Nanobody variants against ribose-5-phosphate isomerase A

The nanobody covered a largely helical surface of ribose-5-phosphate isomerase A, formed by the N-terminal helix, a nearby helix and a loop and strand close to the C-terminus. On this surface, an alanine, a phenylalanine and a tryptophan lay among charged and polar side chains.

Target sequence: MSIEDAKKAAAFQAVDENLKNHKIIGIGSGSTVVYAVKRIADWERKDLICIPSSFQATQLIVSNGLTLGSLDQYPKVDITFDGADEIDDDLNLIKGGGGCQVQEKILAYNSKRVIIVADFNKDSKILGEKWKKGVPIEVIPGAYVPIMKKIEEMKGVPTLRMGVNKAGPVITDNGNFIIDADFGLIKNPLNLELELIRIPGVVETGLFIDIANACYIGMEDGSVKEVMK

Starting nanobody sequence: QWQLVESGGGLVQAGGSLRLSCTASGFNISKEDSAWYRQTAGNEREWVAFIISEKFQNYAKSVKGRFTISRDNAKNTVYLQMNSLKPEDTAVYYCATTPSEESGGFKLHWGQGTPVTVSS

In silico complex, binder last:
């Protein structure tokens, strides 16, 4: 039983149950979303407009023959399909392992419904239980040192995310840096999000609170677990 | 080149059973993701069940517990066993397959459909 089969099952069921007659579709980022986009394309609907959350999402939309749109033209999105790095019992999410959380949160906020697709390795009771890379935080480049010091004062362990094959940090689609902040188990994600977002120079965090309407989780036994808000 | 042919539809009384078959030619069904869909007059088609692997099968809520999807690789055939049929199950049933990454395709291939009528 592969993790890829679990991702595919979750994405297929999420799309098959929720695409319905919706026309303006938000597209998140990550490996599970690849299967969701493929499944959307399988329906061969010619009336769909797909709004990307990232460069990857744009490539997925175009390469699957779907019509690309933007929030400039379609500021109200019918439904968004997205992934997560971790999901807790209350449908709070950690996102941003791929550095796309700002646009992902903007897209989700402007969507009538937000559907999360994931495999069983993302299913937790408490955030930080399985995702050990820290909460991804997008920051203005000029503020990264003061923000890291503030995170240390908050008892987190900050790490500036460094590029691969680059002598320097990751640069997001918005031209910013990512700090990964390890707070261990996150028992109160809302309070943590509120404390982080108010720090000058923080653009957005990977804590997605009260955003997901449903999660489809491919389980190790072959079933798809559906959790509704 | 690639073909899916459904059979096994017909008229059945409520509470009865039918077994739909979908035989593939031109490709190996064991390497593909397969699904059943249905469509009532005037409505968009709806998903019924899918099979990705021996362990990854799932169902729409309206049919879960009553319908079973399976495949026989020796016969290159996907089945839908429909039990405890209700008048609401009346529809044209389509099988479809999505070529896997191994086959290099992303197009959904549809069969011609097989009508099922469940009388009250």
């Amino acid at each position: 039983m592969s993790i890829e089969d679990a991702k595919k099952a979750a994405a297929f069921q999420a799309v098959d149950e929720n695409l319905k007659n919706h026309k303006i579709i938000g597209i998140g980022s990550g490996s599970t979303v690849v299967y969701a986009v493929k499944r959307i394309a399988d329906w061969e609907r010619k009336d769909l407009i797909c709004i990307p959350s990232s460069f990857q999402a744009t490539q997925l939309i175009v390469s699957n023959g779907l019509t690309l749109g933007s929030l400039d033209q379609y500021p109200k999105v019918d439904i968004t399909f997205d992934g997560a790095d971790e999901i807790d019992d209350d449908l709070n999410l950690i996102k941003g392992g791929g550095g796309c959380q700002v646009q992902e949160k903007i897209l989700a906020y402007n969507s009538k419904r937000v559907i999360i697709v994931a495999d069983f390795n993302k299913d937790s009771k408490i955030l930080g239980e399985k995702w050990k890379k820290g909460v991804p935080i997008e920051v203005i480049p000029g503020a990264y040192v003061p923000i890291m010091k503030k995170i240390e004062e908050m008892k987190g362990v900050p790490t500036l995310r460094m590029g691969v094959n680059k002598a320097g940090p990751v640069i997001t689609d918005n031209g910013n840096f990512i700090i990964d902040a390890d707070f261990g188990l996150i028992k109160n994600p809302l309070n943590l999000e509120l404390e982080l977002i108010r720090i000058p120079g923080v653009v957005e965090t990977g804590l997605f609170i009260d955003i997901a309407n449903a999660c489809y989780i491919g389980m190790e036994d072959g079933s798809v677990k559906e959790v509704m808000k | 080149q690639w073909q899916l042919v459904e059979s096994g539809g017909g008229l059945v009384q409520a509470g009865g059973s039918l077994r739909l078959s979908c035989t593939a030619s031109g490709f190996n069904i064991s390497k593909e993701d397969s699904a059943w869909y249905r469509q009532t007059a005037g409505n968009e088609r709806e998903w019924v069940a899918f099979i990705i692997s021996e362990k990854f099968q799932n169902y729409a809520k309206s049919v879960k517990g009553r319908f079973t999807i399976s495949r026989d690789n020796a016969k290159n055939t996907v089945y839908l066993q429909m039990n405890s049929l209700k008048p609401e199950d009346t529809a044209v049933y389509y099988c479809a397959t999505t070529p896997s990454e191994e086959s290099g395709g992303f197009k959904l291939h549809w069969g011609q459909g097989t009508p099922v009528t469940v009388s009250s």

Residues are numbered sequentially along each chain, not by an antibody scheme. All structures were predicted, and every outcome came from comparing computed interfaces rather than from measurement. Each trial made one or more replacements in the baseline, the best nanobody up to that point.

Trial 1. Asp33→Val in CDR1 decreased predicted affinity. The aspartate had formed a salt bridge with target Lys8 and rested against target Phe12, whereas the variant could not be placed with confidence. Valine cannot pair with a lysine, so losing the negative charge was the likely cost. Asp33 stayed.

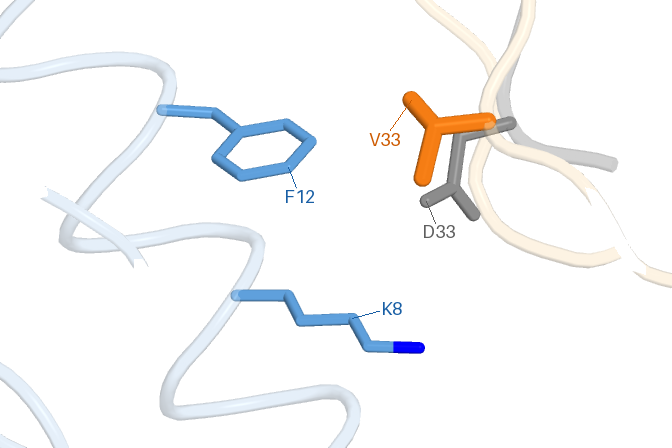
Asp33→Val, with the old side chain in gray, the new one in orange, and target Lys8 and Phe12 in blue. In every panel, a dashed line is a polar contact in that particular model; a bond that most other predictions lack is treated as absent in the text.

Trial 2. Ile52→Asn in CDR2 was predicted to impair binding and was dropped. Isoleucine had lain against Lys8, Ala9 and Phe12 on the target's first helix. No reliable binding mode emerged with asparagine, whose polar amide probably suited this largely nonpolar patch less well.

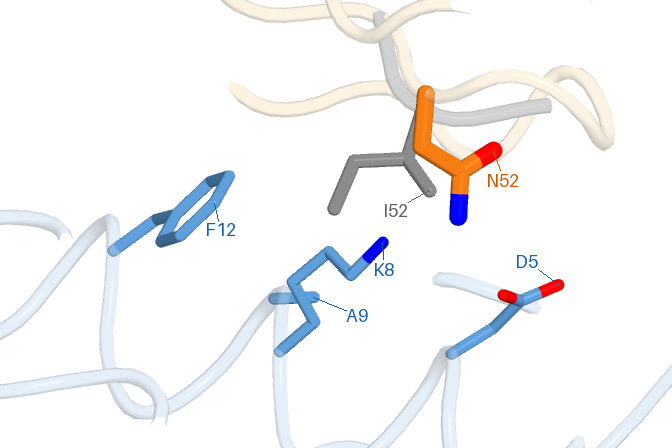
Ile52→Asn laid onto the baseline pose, with target Asp5, Lys8, Ala9 and Phe12.

Trial 3. For Lys55→Gly in CDR2, the predicted effect was negative. Lysine had contacted target Met1, and the variant's position on the target was uncertain. Removing the long side chain may have cost that contact or loosened the loop. The baseline was unchanged.

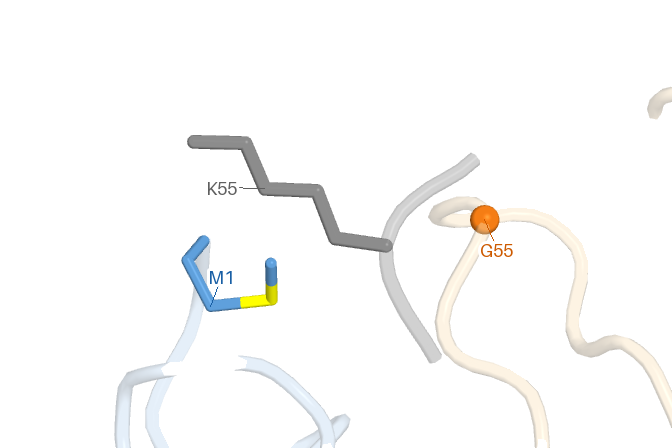
Lys55→Gly superimposed on the baseline pose, beside target Met1.

Trial 4. With Phe50→Tyr in CDR2, predicted affinity decreased. The phenyl ring had covered target Ala9, Phe12 and Gln13, but the variant gave no dependable arrangement. The added hydroxyl may have been hard to accommodate against the helix, and phenylalanine was retained.

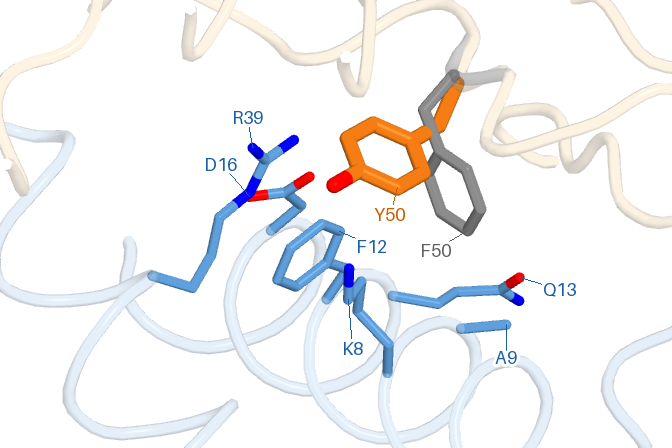
Phe50→Tyr laid onto the baseline pose, with target residues including Ala9, Phe12 and Gln13.

Trial 5. Asn58→Leu in CDR2 had a negative predicted effect and was set aside. Asparagine had hydrogen-bonded to target Gln13 and touched target Val224. The variant could not be positioned reliably. Leucine is similar in size but lacks the amide, suggesting that the polar contact mattered.

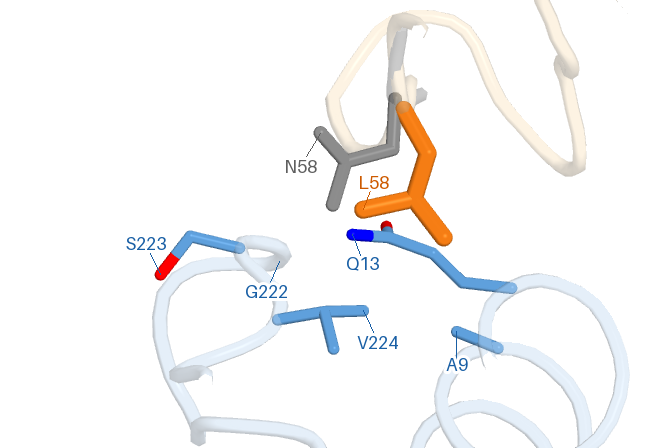
Asn58→Leu overlaid on the baseline pose, near target Gln13, Gly222 and Val224.

Trial 6. Phe50→Leu was predicted to impair binding, so the baseline stood. The ring's contacts with target Ala9, Phe12 and Gln13 gave way to an uncertain pose. Together with the tyrosine result, this suggested that the site preferred a flat, wholly nonpolar ring and that hydrophobicity alone was insufficient.

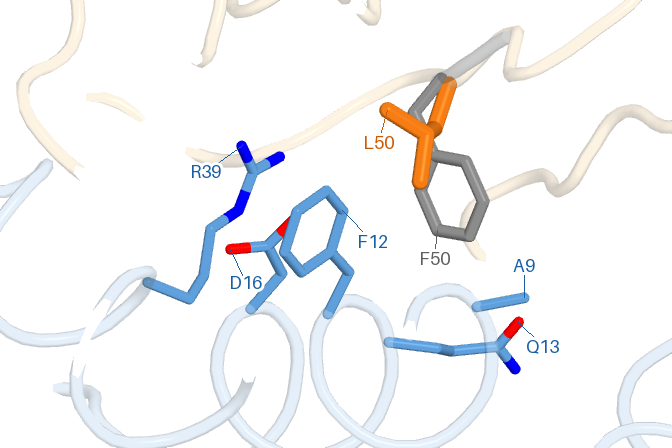
Phe50→Leu laid onto the baseline pose, near target Ala9, Phe12 and Gln13.

Trial 7. Ile52→His in CDR2 and Phe106→Glu in CDR3 together decreased predicted affinity, and neither was kept. Ile52 had met target Lys8, Ala9 and Phe12, while Phe106 had only grazed target Asp42. The new complex was too uncertain to read. Histidine may have fitted the nonpolar patch poorly, or Asp42 may have repelled the glutamate, but the two effects could not be separated.

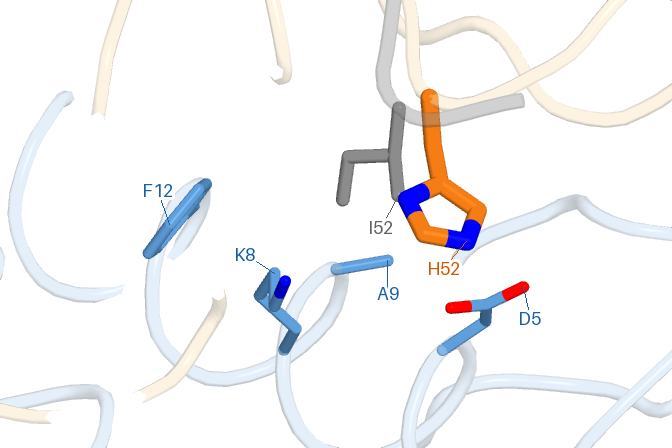
Ile52→His superimposed on the baseline pose, with target Asp5, Lys8, Ala9 and Phe12.

Trial 8. Gly104→Pro and Leu108→Phe, both in CDR3, greatly increased predicted affinity. Leu108 had contacted only target Asp42, whereas phenylalanine also reached Arg39 on the same helix. Position 104 made no consistent target contact before or after. The broader ring may have filled the interface better, and proline may have stiffened the loop, although neither was tested alone. Both entered the baseline.

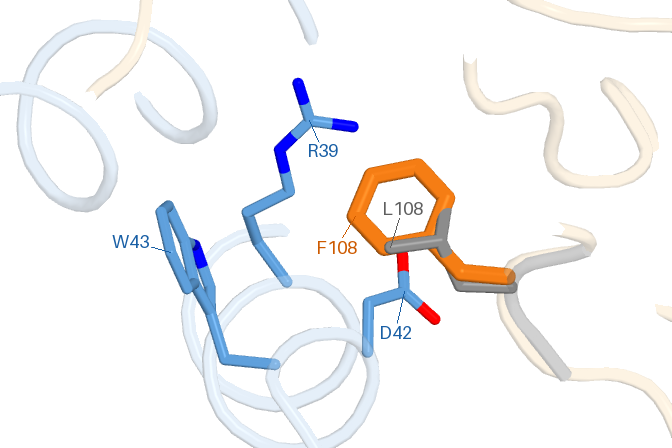
Leu108→Phe with target Arg39, Asp42 and Trp43.

Trial 9. For Ile52→Trp in CDR2 with Ser100→Tyr in CDR3, the predicted effect was strongly negative. In the baseline, Ile52 sat against target Asp5, Lys8, Ala9 and Phe12, and the Ser100 backbone hydrogen-bonded to that same lysine. The variant had no trustworthy pose. Either large ring could have crowded the helix, and both replacements were discarded.

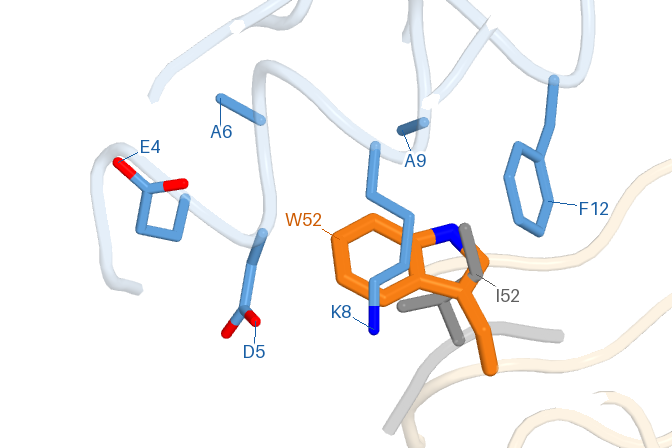
Ile52→Trp among target residues including Asp5, Lys8, Ala9 and Phe12.

Trial 10. Tyr59→Ala in CDR2 was predicted to improve binding and was carried forward. Neither residue made a stable contact with the target. The neighbouring binder residue Asn58, however, exchanged a hydrogen bond to the backbone of target Gly222 for one to target Gln13, its partner in the starting design. The benefit was probably indirect, perhaps through a small shift in CDR2.

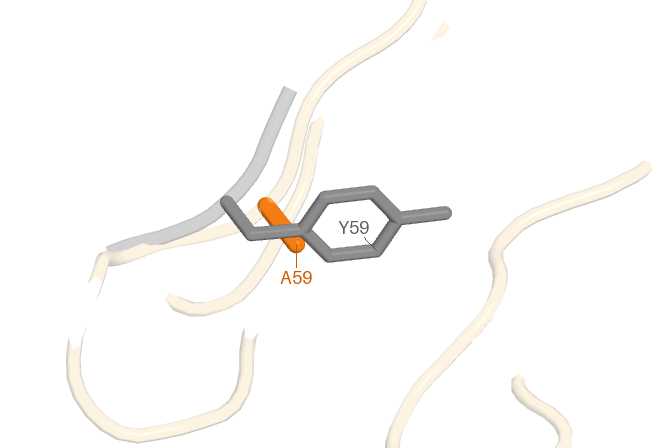
Tyr59→Ala, with no target residue close enough to be drawn.

Trial 11. Phe50→Glu and Phe56→Asn, both in CDR2, sharply decreased predicted affinity and were not retained. Phe50 had covered target Ala9, Phe12 and Gln13, and Phe56 had lain against target Ser2, Asp5, Ala6 and Gly222. With both rings replaced by polar groups, the nanobody could not be confidently placed. Lost nonpolar packing was a plausible cause, though each position's share remained unknown.

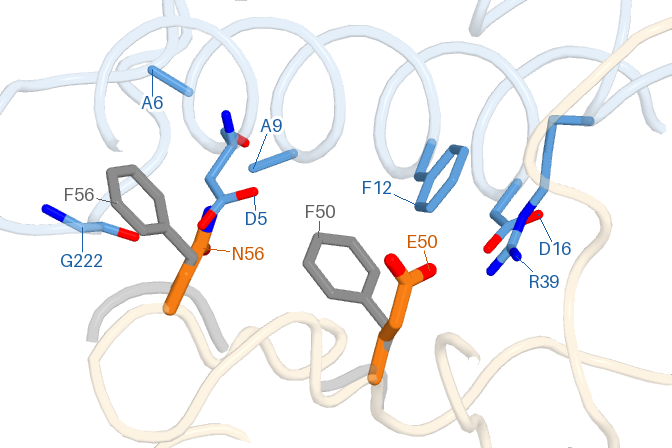
Phe50→Glu and Phe56→Asn laid onto the baseline pose, near target Asp5, Ala6, Ala9, Phe12 and Gly222.

Trial 12. Lys55→His in CDR2 with Thr98→Tyr in CDR3 was predicted to impair binding severely. In this baseline, Lys55 hydrogen-bonded to the backbone of target Glu220 and touched target Asp221. Histidine instead met target Met1, as binder Phe56 now did. Thr98 had hydrogen-bonded to target Lys38 and Asp42, but tyrosine merely brushed Lys38. The backbone bond from binder Ser100 to target Lys8 also disappeared. These combined polar losses probably explained the result, and the pair was dropped.

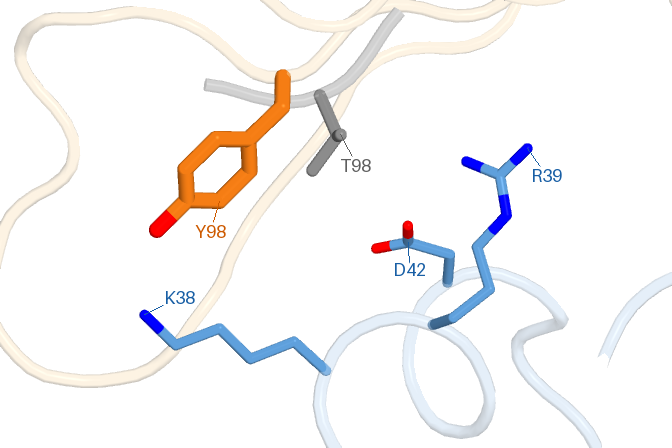
Thr98→Tyr with target Lys38, Arg39 and Asp42.

Trial 13. Combining Phe50→Tyr with Ser100→Phe had a large negative predicted effect. Tyr50 still touched target Ala9 and Gln13 and gained a hydrogen bond to the latter, but lost contact with target Phe12. Phe100 leaned on target Lys8 without the backbone hydrogen bond that serine had made. The new contacts apparently did not repay the losses. Tyr50 had already been unfavorable alone in an earlier baseline, while the share of Phe100 was unresolved. Neither was kept.

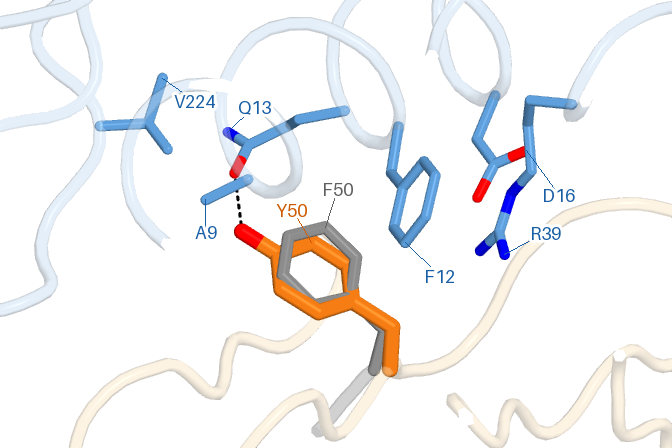
Phe50→Tyr with target residues including Ala9, Phe12 and Gln13.

Trial 14. With Lys107→Arg in CDR3, predicted affinity increased. Lysine had scarcely reached Glu44 in a target loop, whereas arginine rested against it. The longer reach and broad, positively charged guanidinium group may have suited this acidic residue, although no salt bridge was seen. The replacement was kept.

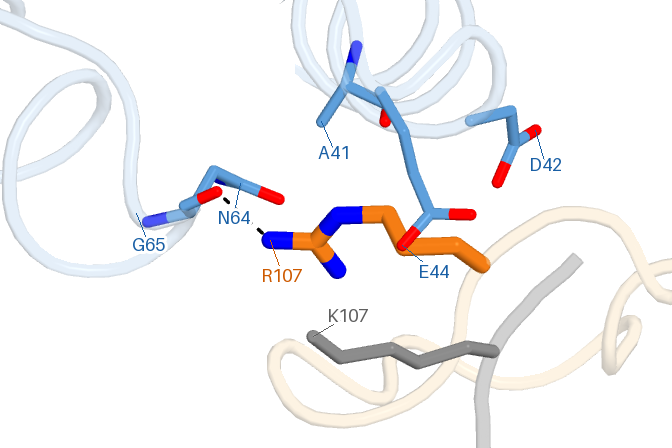
Lys107→Arg with target Glu44 and nearby Ala41, Asp42, Asn64 and Gly65.

The best design overall carried Tyr59→Ala, Gly104→Pro, Lys107→Arg and Leu108→Phe. Its predicted affinity was far above that of the starting nanobody, and its interface was modelled with confidence.

Final nanobody sequence: QWQLVESGGGLVQAGGSLRLSCTASGFNISKEDSAWYRQTAGNEREWVAFIISEKFQNAAKSVKGRFTISRDNAKNTVYLQMNSLKPEDTAVYYCATTPSEESPGFRFHWGQGTPVTVSS

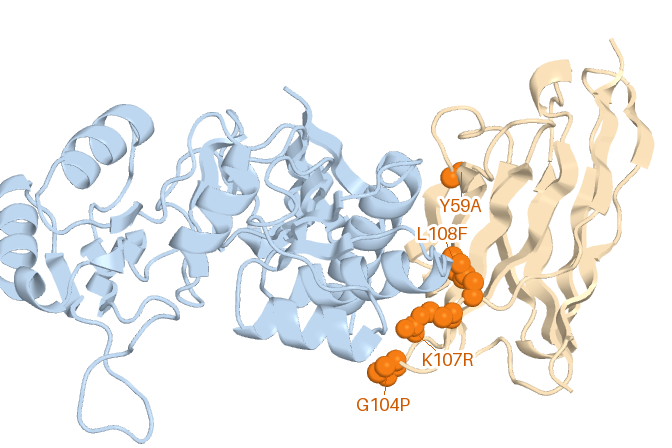
The final complex, with the target in pale blue, the binder in pale orange and the side chains that differ from the start as orange spheres.

Along the target's first helix, the predictions favored close nonpolar packing bordered by polar partners. Binder Phe50 and Ile52 covered target Ala9 and Phe12, and binder Phe56 lay over the start of the helix. Beside them, an acid at binder position 33 paired with target Lys8, and an amide at position 58 bonded to target Gln13. Around the other helix, the favored binder had a small hydroxyl side chain at 98 for target Lys38 and Asp42, and arginine at 107 for target Glu44. Its Phe108, introduced together with Pro104, lay against target Arg39, Asp42 and Trp43 in the final model.

The favored binder also had lysine at 55, alanine at 59 and serine at 100. Its framework residues Tyr37, Arg45, Trp47, Lys61 and Trp110 made further contacts but were never varied. The predictions argued against removing the charge at 33, the side chain at 55 or the amide at 58, and against tyrosine or leucine at 50 and a polar group at 52. Bulky aromatics at 52, 98 and 100 also looked best avoided, although that evidence came only from paired replacements.